The target is a 2Fe-2S iron-sulfur cluster-binding protein from Novosphingobium.

Target sequence: MPNFKVSTISTQDVTMAAAEGQSLMEALRDSGFEDIQAFCSGSCSCATCHVIIDADWFAKLPPVSEEESDLLDSIEGRLATSRLACQIPISGALEGMAIMVPPAA

Starting nanobody binder, numbered sequentially along its chain: QVQLQESGGGLVQAGGSLRLSCAASAAVSSLIITGWYRQAPGKERAAAAAAYSGGGTQAADSVKGRFTISRDNAKNTVYLQMNSLKPEDTAVYYCAAVRATPGFSVYWGQGTQVTVSS

Structure prediction before any mutation:
């Protein structure tokens, strides 16, 4: 069960353990991170699960798809390491990944 | 360690304007998120406006069109221009920032009081 380091504007480096077989969005929502608004049920069809990934970790993730990038472009807060959490499956390879959940729009 | 120091608060009449400043002890260009948060008496702290290092900004619906956040990288300062102030804008205003290297670090200022009289 990999562990993640999750930060928000109000909290820093909260450890979140998440089971494989779910997306990062589902794990964040179920752990009580209220700024995640998962209205699209994990499909790549809306931008409500925006997270910012630590730069070293971002470089290790598969490249952002054209579909995800188009959705991210609709977000005022898009940064170079922005991802949609619904597009990141939980795996043991992600152990220790640092994540920022930005303020909800 | 980043230190944030707010200034520019005070007493202002309804309909007036005020500009808050937040001086950062580190380069503002290294801060991926900077923002202003406010806490009115008896209420929880809430976001007022945020600026992202990529140039994007956002503001709460209650202040859209009245408040503008900006950054001056040369002065390492973040500003909140508040226009058309209302009594319900009375709050302590806090500057907050996020630095991304290594991991994520979150910093808060001490707050500055804004009081809008009717």
């Amino acid at each position: 069960m990999p562990n993640f380091k999750v930060s928000t504007i109000s909290t820093q480096d909260v450890t979140m353990a998440a089971a494989e077989g779910q997306s990062l969005m589902e794990a964040l929502r179920d752990s009580g991170f209220e700024d995640i608004q998962a209205f699209c049920s994990g499909s790549c069809s809306c931008a409500t699960c925006h997270v910012i990934i630590d730069a070293d970790w971002f470089a290790k993730l598969p490249p952002v798809s054209e579909e995800e990038s188009d959705l991210l472009d609709s977000i005022e807060g898009r940064l170079a390491t922005s991802r949609l959490a619904c597009q990141i499956p939980i795996s043991g390879a992600l152990e220790g990944m640092a994540i920022m959940v930005p303020p909800a729009a | 360690q980043v230190q944030l120091q707010e200034s520019g608060g005070g007493l202002v009449q309804a309909g007036g304007s005020l500009r808050l400043s937040c001086a950062a002890s580190a380069a503002v260009s290294s801060l991926i998120i900077t923002g202003w948060y406010r806490q009115a008496p008896g209420k929880e702290r809430a976001a007022a406006a945020a600026a992202y290092s990529g140039g994007g900004t956002q503001a709460a619906d209650s202040v859209k069109g009245r408040f503008t956040i900006s950054r001056d990288n040369a002065k390492n300062t973040v500003y909140l221009q508040m226009n058309s102030l209302k009594p319900e804008d009375t709050a302590v205003y806090y500057c907050a920032a996020v630095r991304a290297t290594p991991g994520f670090s979150v910093y808060w200022g001490q707050g500055t009081q804004v009081t809008v009289s009717s």

Every structure and outcome here reflects a computational model's view of the interface rather than a laboratory measurement.

## Trial 1

The starting design is the first template, the design to beat. How do the binder replacements Thr57Asp and Gly103Asn fare against it?

Result: The variant ranks worse. In CDR2, Asp57 only grazes target Glu76, as threonine does. In CDR3, Asn103 trades glycine's backbone hydrogen bond to target Asp54 for glancing contacts, so the loop may depend on glycine's flexibility.

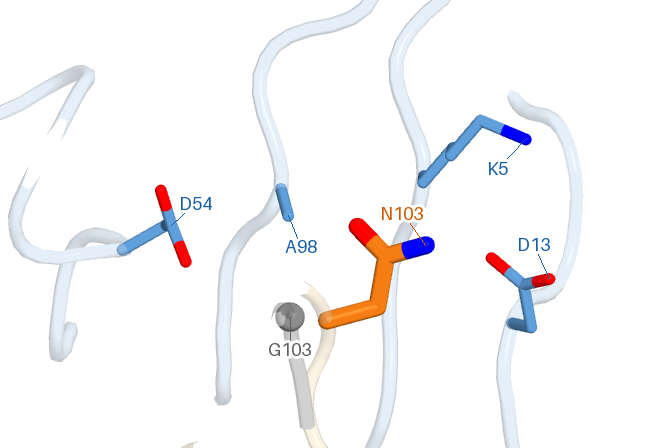
Gly103Asn is shown near target Lys5, Asp13, Asp54 and Ala98, with the old residue gray, the new one orange and the target blue. The close-ups each come from a single predicted structure, whose polar contacts are dashed; only those that persist from model to model count as bonds in the text.

## Trial 2

What happens with Gly103Leu and Phe104Asn, neighbors in CDR3?

Result: The design comes out far behind in the prediction, with no reliable placement on the target. The template's Phe104 nestles against target Ile52, Ile53, Asp54, Ala98, Ile99 and Met100. A small polar amide probably suits this largely hydrophobic patch poorly, though losing glycine may also matter.

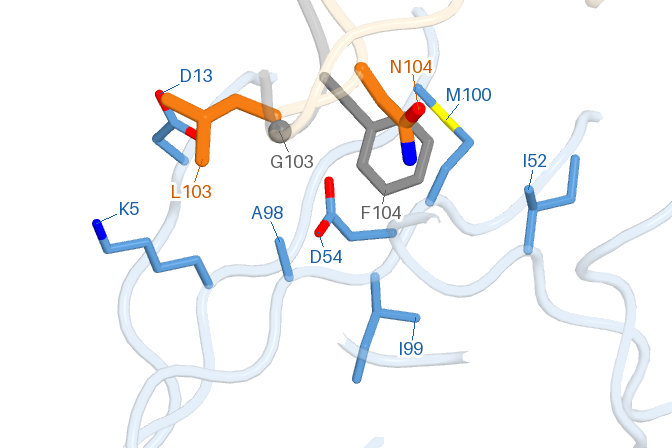
Phe104Asn and Gly103Leu appear with target Ile52, Asp54, Ala98 and Met100.

## Trial 3

How does the binder respond to Ile33Phe in CDR1 with Phe104Trp?

Result: It ranks far worse. Phe33 contacts target Ile9 and Pro103 instead of Met100 and Pro102. Trp104 covers much the same patch as phenylalanine, but binder Gly103 and Val106 lose their backbone hydrogen bonds to the target, suggesting that the extra bulk displaces CDR3.

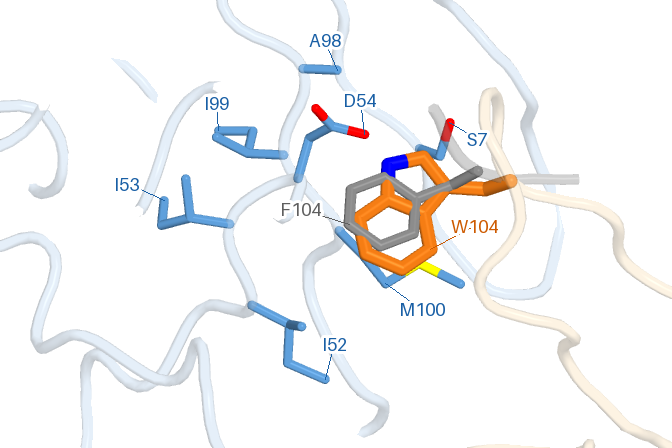
Phe104Trp is shown among target Ser7, Ile52, Asp54 and Met100.

## Trial 4

Where does Gly56Phe in CDR2, paired with Phe104Leu, leave the design?

Result: It underperforms badly in silico. Phe56 adds packing against target Glu76 and Gly77, but Leu104 loses target Ile53 and the backbone hydrogen bond to target Gln12. Although hydrophobic, leucine may not fill the space as a flat ring does.

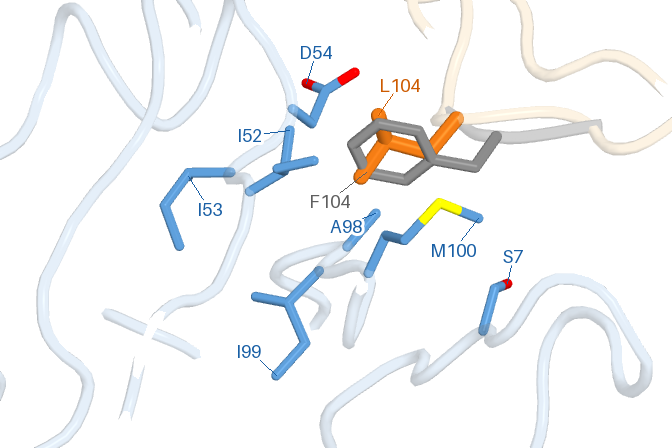
Phe104Leu appears beside target Ile52, Ile53, Ala98 and Met100.

## Trial 5

What follows from Tyr52Lys and Thr57Lys in CDR2?

Result: The modelled interface deteriorates sharply. Lys52 gives up tyrosine's contact with target Leu79, reaching target His50, Pro102 and Pro103 instead, while Lys57 finds no lasting partner. Binder Trp108, in the framework, also loses its hold on target Ile9. Flexible, charged chains may substitute poorly for ring packing here.

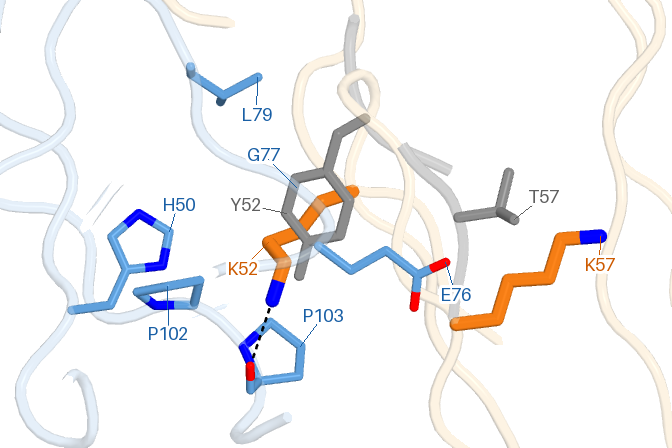
Tyr52Lys and Thr57Lys are drawn with target His50, Glu76, Leu79 and Pro103.

## Trial 6

Do Val98Tyr and Val106His in CDR3 help or hurt?

Result: The pair is predicted to bind much worse. Tyr98 keeps target Met100 and adds packing and a hydrogen bond at target Ile9. His106 engages target Thr8, Thr11 and Gln12, but loses valine's Ile9 packing and backbone hydrogen bond to Gln12. Compact side chains may fit this loop better.

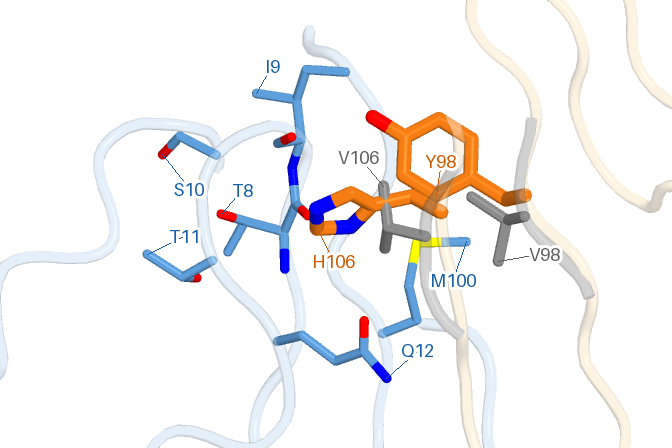
Val106His and Val98Tyr appear with target Thr8 through Gln12 and Met100.

## Trial 7

How do Ile32Val in CDR1 and Phe104Ile compare with the template?

Result: They rank far worse. The shorter Val32 keeps target Leu79 but loses Ile52, and Ile104 no longer reaches target Ile52, Ile53 or Asp54. Both replacements thin the packing on one strand, which a new backbone hydrogen bond between binder Ala100 and target Ala55 apparently cannot offset.

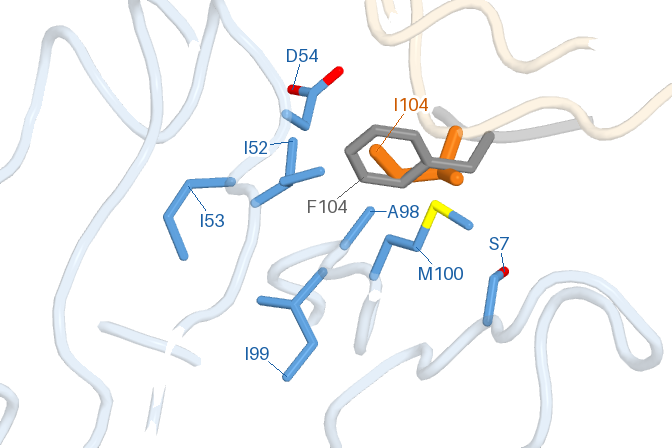
Phe104Ile is shown with target Ser7, Ile52, Ile53 and Met100.

## Trial 8

What is the effect of Ser53Gln in CDR2 together with Phe104Tyr?

Result: The variant falls far behind in the prediction. Gln53, like serine, only brushes target Leu79. Tyr104 hydrogen-bonds to the backbone of target Ile52 and Asp54 instead of packing there, and binder Gly103 loses its own bond to Asp54. Accommodating the hydroxyl may unseat the ring.

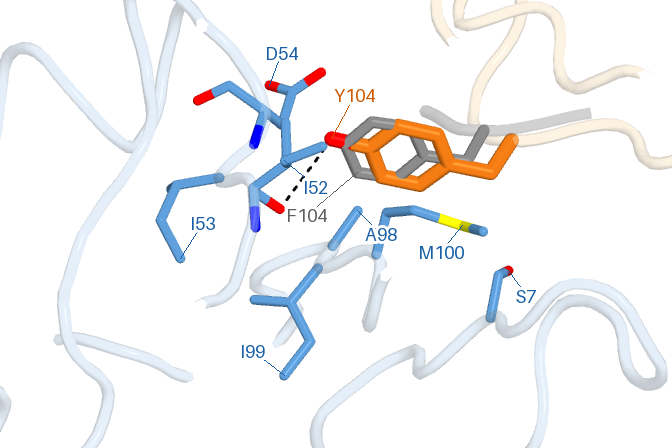
Phe104Tyr appears among target Ile52, Asp54, Ala98 and Met100.

## Trial 9

How does the design fare with Thr57Ile and Gly103Phe?

Result: It underperforms in silico. Binder position 57 still only skims target Glu76. Phe103 loses glycine's hydrogen bond to target Asp54 and makes no consistent contact in return. As in trial 1, a side chain here seems to disturb a useful backbone arrangement.

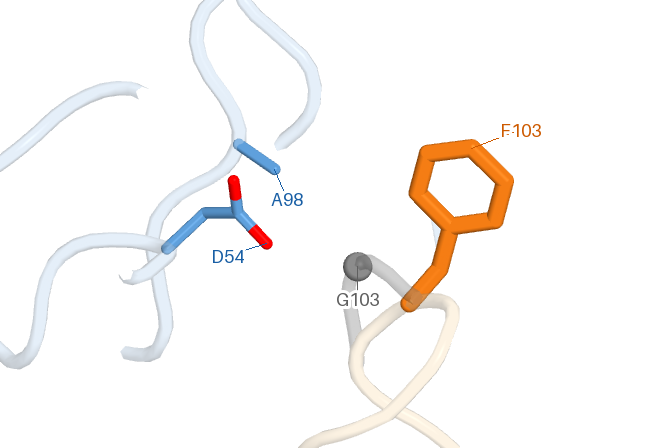
Gly103Phe is drawn beside target Asp54 and Ala98.

## Trial 10

What do Tyr52Phe and Gln58Leu do in CDR2?

Result: The modelled interface improves, and this design becomes the template. Phe52 retains target Gly77 and Leu79 and adds Pro102 and Pro103. Where glutamine only brushes the target's tail, Leu58 rests against target Glu76, Ala104 and Ala105. Nonpolar side chains plausibly suit this proline- and alanine-rich surface, though neither replacement is tested alone.

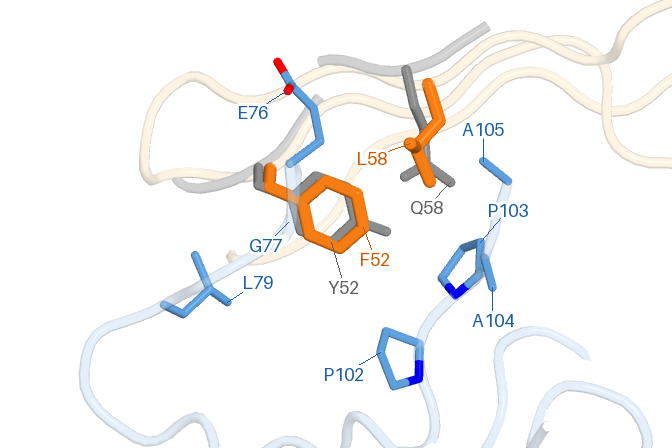
Tyr52Phe and Gln58Leu appear with target Glu76, Gly77, Leu79 and Pro102 through Ala105.

## Trial 11

How does this template respond to Phe52Arg with Ser105Gly in CDR3?

Result: The variant ranks far worse. Arg52 exchanges the ring's packing for hydrogen bonds to the backbone of target Glu76 and Pro103, apparently a poor trade. Gly105 stays marginal at target Gln12 but could loosen CDR3, and binder Trp108 stops packing against target Ile9.

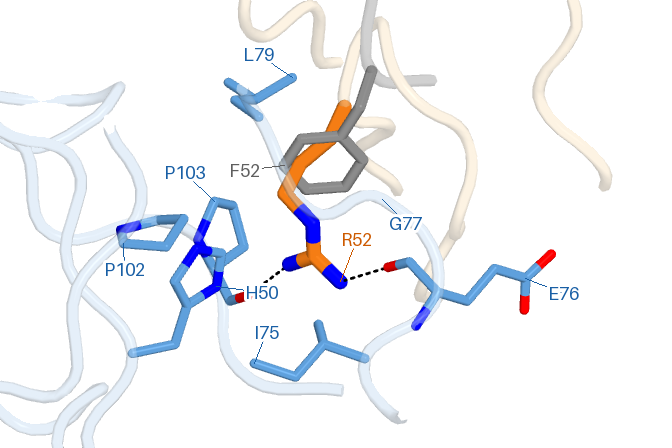
Phe52Arg is shown near target Glu76, Gly77, Leu79 and Pro103.

## Trial 12

What comes of combining Gly56Leu and Ser105Thr?

Result: Predicted binding is much worse. Leu56 gains packing against target Glu76 and Gly77, while Thr105, like serine, hardly meets target Gln12. Binder Leu58 loses target Glu76, however, and binder Trp108 loses its packing and hydrogen bond at target Ile9. Added bulk may disrupt more useful contacts elsewhere.

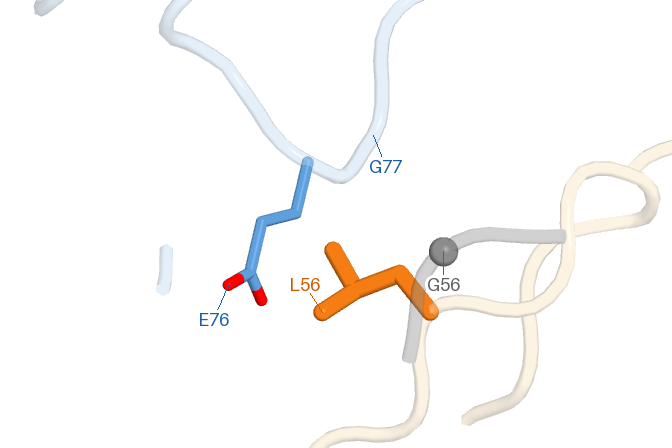
Gly56Leu appears beside target Glu76 and Gly77.

## Trial 13

Where do Phe104Tyr and Val106Leu place the design?

Result: It comes out far behind in the prediction, and the binder shifts on the target. Leu106 spreads along target Thr8 through Gln12 but lacks valine's backbone hydrogen bond. Tyr104 again swaps packing for hydrogen bonds at target Ile52 and Asp54, and binder Gly103 again loses its bond, reinforcing the suspicion that the hydroxyl fits poorly.

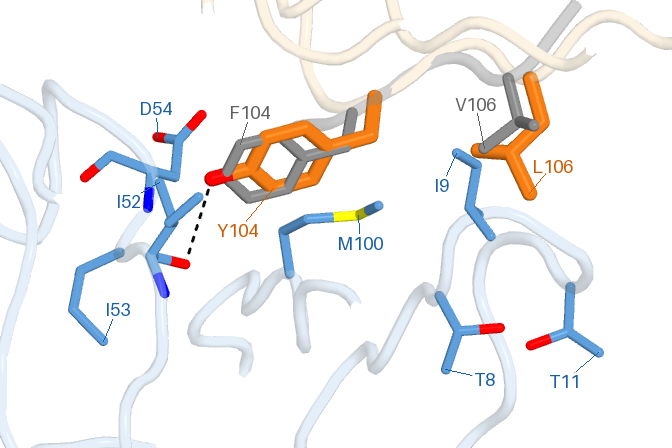
Phe104Tyr and Val106Leu are drawn with target Thr8, Ile9, Ile52 and Asp54.

## Trial 14

What happens when CDR3 takes Pro102Lys and Phe104Lys?

Result: The design underperforms severely in silico, and its position on the target is uncertain. Lys104 would bring a charge into phenylalanine's hydrophobic patch, which is probably costly. Binder Pro102 only grazes target Asp54 in the template but may help shape the loop.

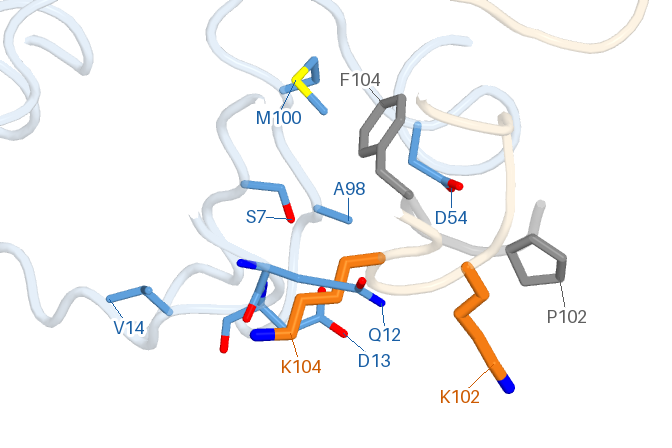
Phe104Lys and Pro102Lys are overlaid on the template's pose near target Gln12, Asp54 and Met100.

## Trial 15

How do Ala97Arg and Phe104Ile, both in CDR3, perform?

Result: The modelled interface deteriorates greatly. Neither alanine nor arginine at binder position 97 holds a target contact. As in trial 7, Ile104 loses target Ile52, Ile53 and Asp54, suggesting that it lacks the ring's reach. Binder Ile33 and Phe52 also lose packing on the target's tail.

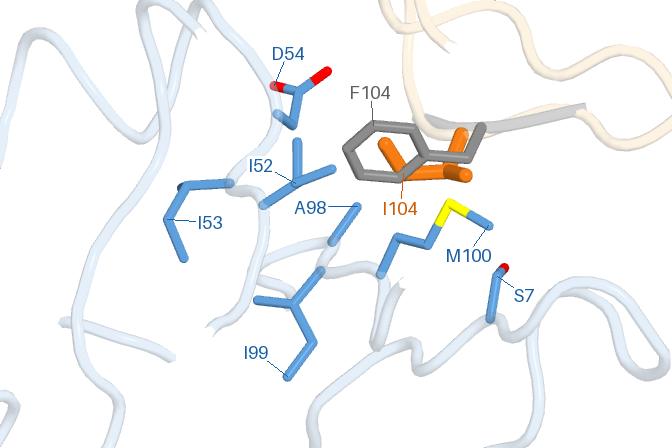
Phe104Ile appears among target Ile52, Ile53, Asp54 and Ile99.

## Trial 16

What is the outcome of Ala50Ile and Leu58Val in CDR2?

Result: The pair outperforms the template in silico and is carried forward. Ile50 lies against target Pro103 and Ala104, where alanine scarcely reaches. Val58 keeps target Glu76 and Ala105 but gives up Ala104, and binder Phe52 loses the target's prolines. Together the replacements may fit the tail more snugly, though their contributions cannot be separated.

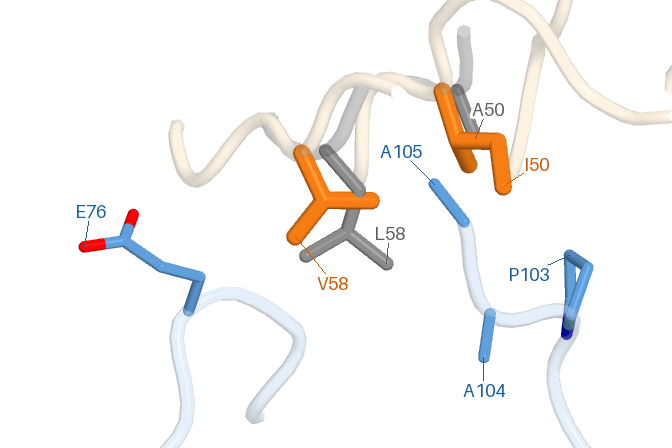
Leu58Val and Ala50Ile are shown with target Glu76, Pro103, Ala104 and Ala105.

## Trial 17

How do Ile33Pro and Ser105Tyr affect this template?

Result: The variant ranks far worse and has no dependable docked structure. The template's Ile33 contacts target Met100, Pro102 and Pro103, and proline could sacrifice that packing and distort CDR1. Tyrosine also adds bulk where serine only brushes target Gln12, so the cause stays unresolved.

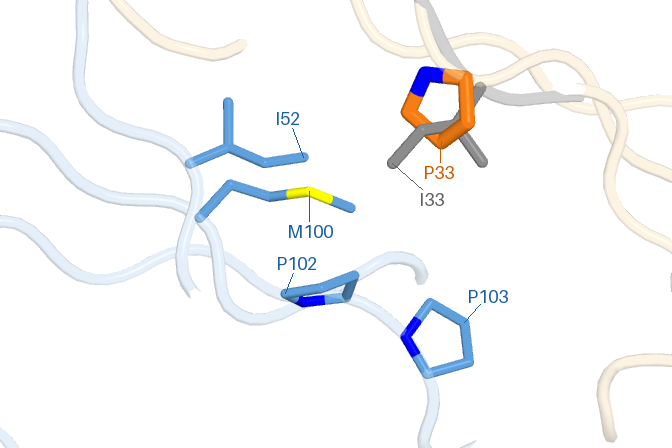
Ile33Pro is drawn near target Ile52, Met100, Pro102 and Pro103.

## Trial 18

What do Thr101Pro and Gly103Glu bring to CDR3?

Result: The design is predicted to bind far worse. Pro101 gains a contact with target Asp54 that threonine lacks, but Glu103 loses glycine's hydrogen bond and finds no stable partner. A stiffer loop or repulsion from the acidic Asp54 could contribute.

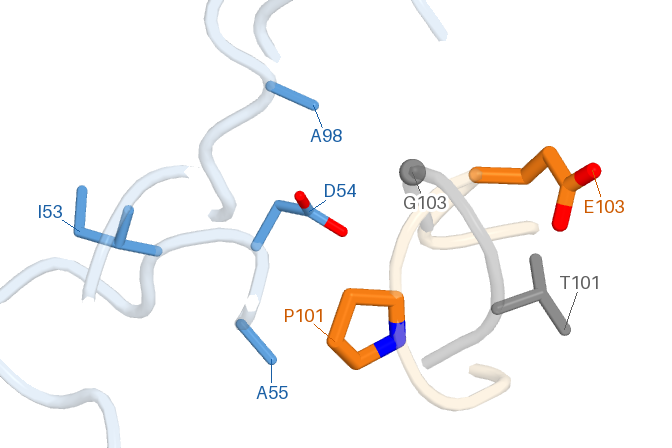
Thr101Pro and Gly103Glu appear beside target Ile53, Asp54, Ala55 and Ala98.

## Trial 19

How does the binder fare with Ile33Arg and Phe104Leu?

Result: It lands far behind in the prediction, without a trustworthy binding arrangement. In the template, Ile33 and Phe104 both lean on target Met100. Charging one and shrinking the other probably undermines this shared hydrophobic patch.

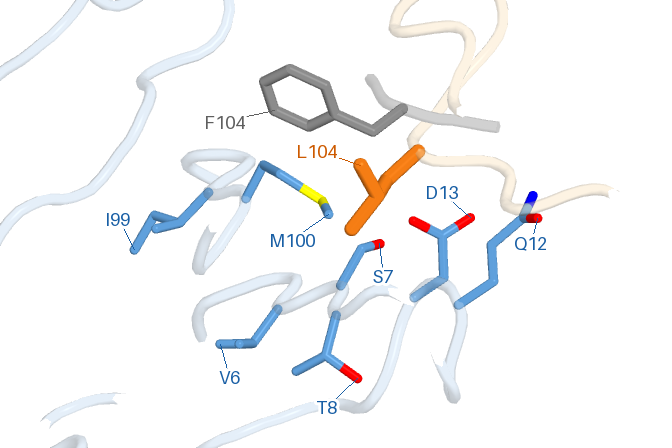
Phe104Leu is overlaid on the template's pose near target Ser7, Gln12, Ile99 and Met100.

## What the predictions favor

The best design overall comes from trial 16. It carries Ala50Ile, Tyr52Phe and Gln58Val relative to the start, ranks better than the start, and has a confidently predicted interface.

Final sequence: QVQLQESGGGLVQAGGSLRLSCAASAAVSSLIITGWYRQAPGKERAAAAIAFSGGGTVAADSVKGRFTISRDNAKNTVYLQMNSLKPEDTAVYYCAAVRATPGFSVYWGQGTQVTVSS

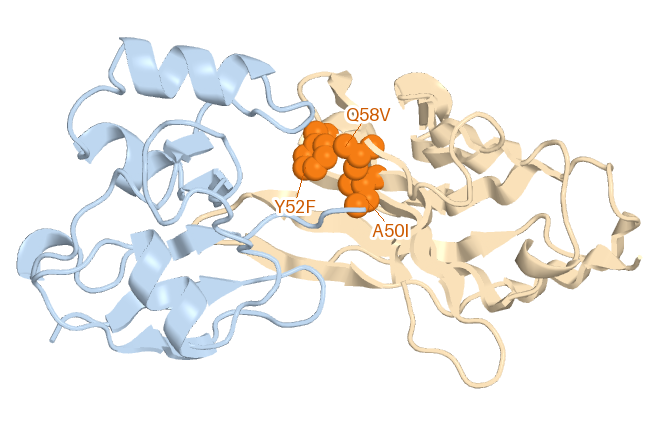
The final complex shows the target in pale blue and the binder in pale orange, with side chains that differ from the start as orange spheres.

The predictions favor phenylalanine at binder position 104, against target Ile52 through Asp54 and Ala98 through Met100, with Gly103 supplying a backbone hydrogen bond to Asp54. Every variant altering either position ranks worse, although each carries a second replacement. The binder's aliphatic Ile32, Ile33 and Val98 extend this hydrophobic contact. Binder Tyr37, Ala96, Val106 and Trp108 surround target Ile9, with Val106 and Trp108 also hydrogen-bonding to that loop.

In CDR2, the favored side chains are nonpolar: Ile50 and Val58 along the target's tail, and Phe52 against target Gly77. The predictions disfavor designs with charges at binder positions 33, 52 or 104, bulk at 56, or larger residues at 106, and those that gain hydrogen bonds at the expense of established hydrophobic packing.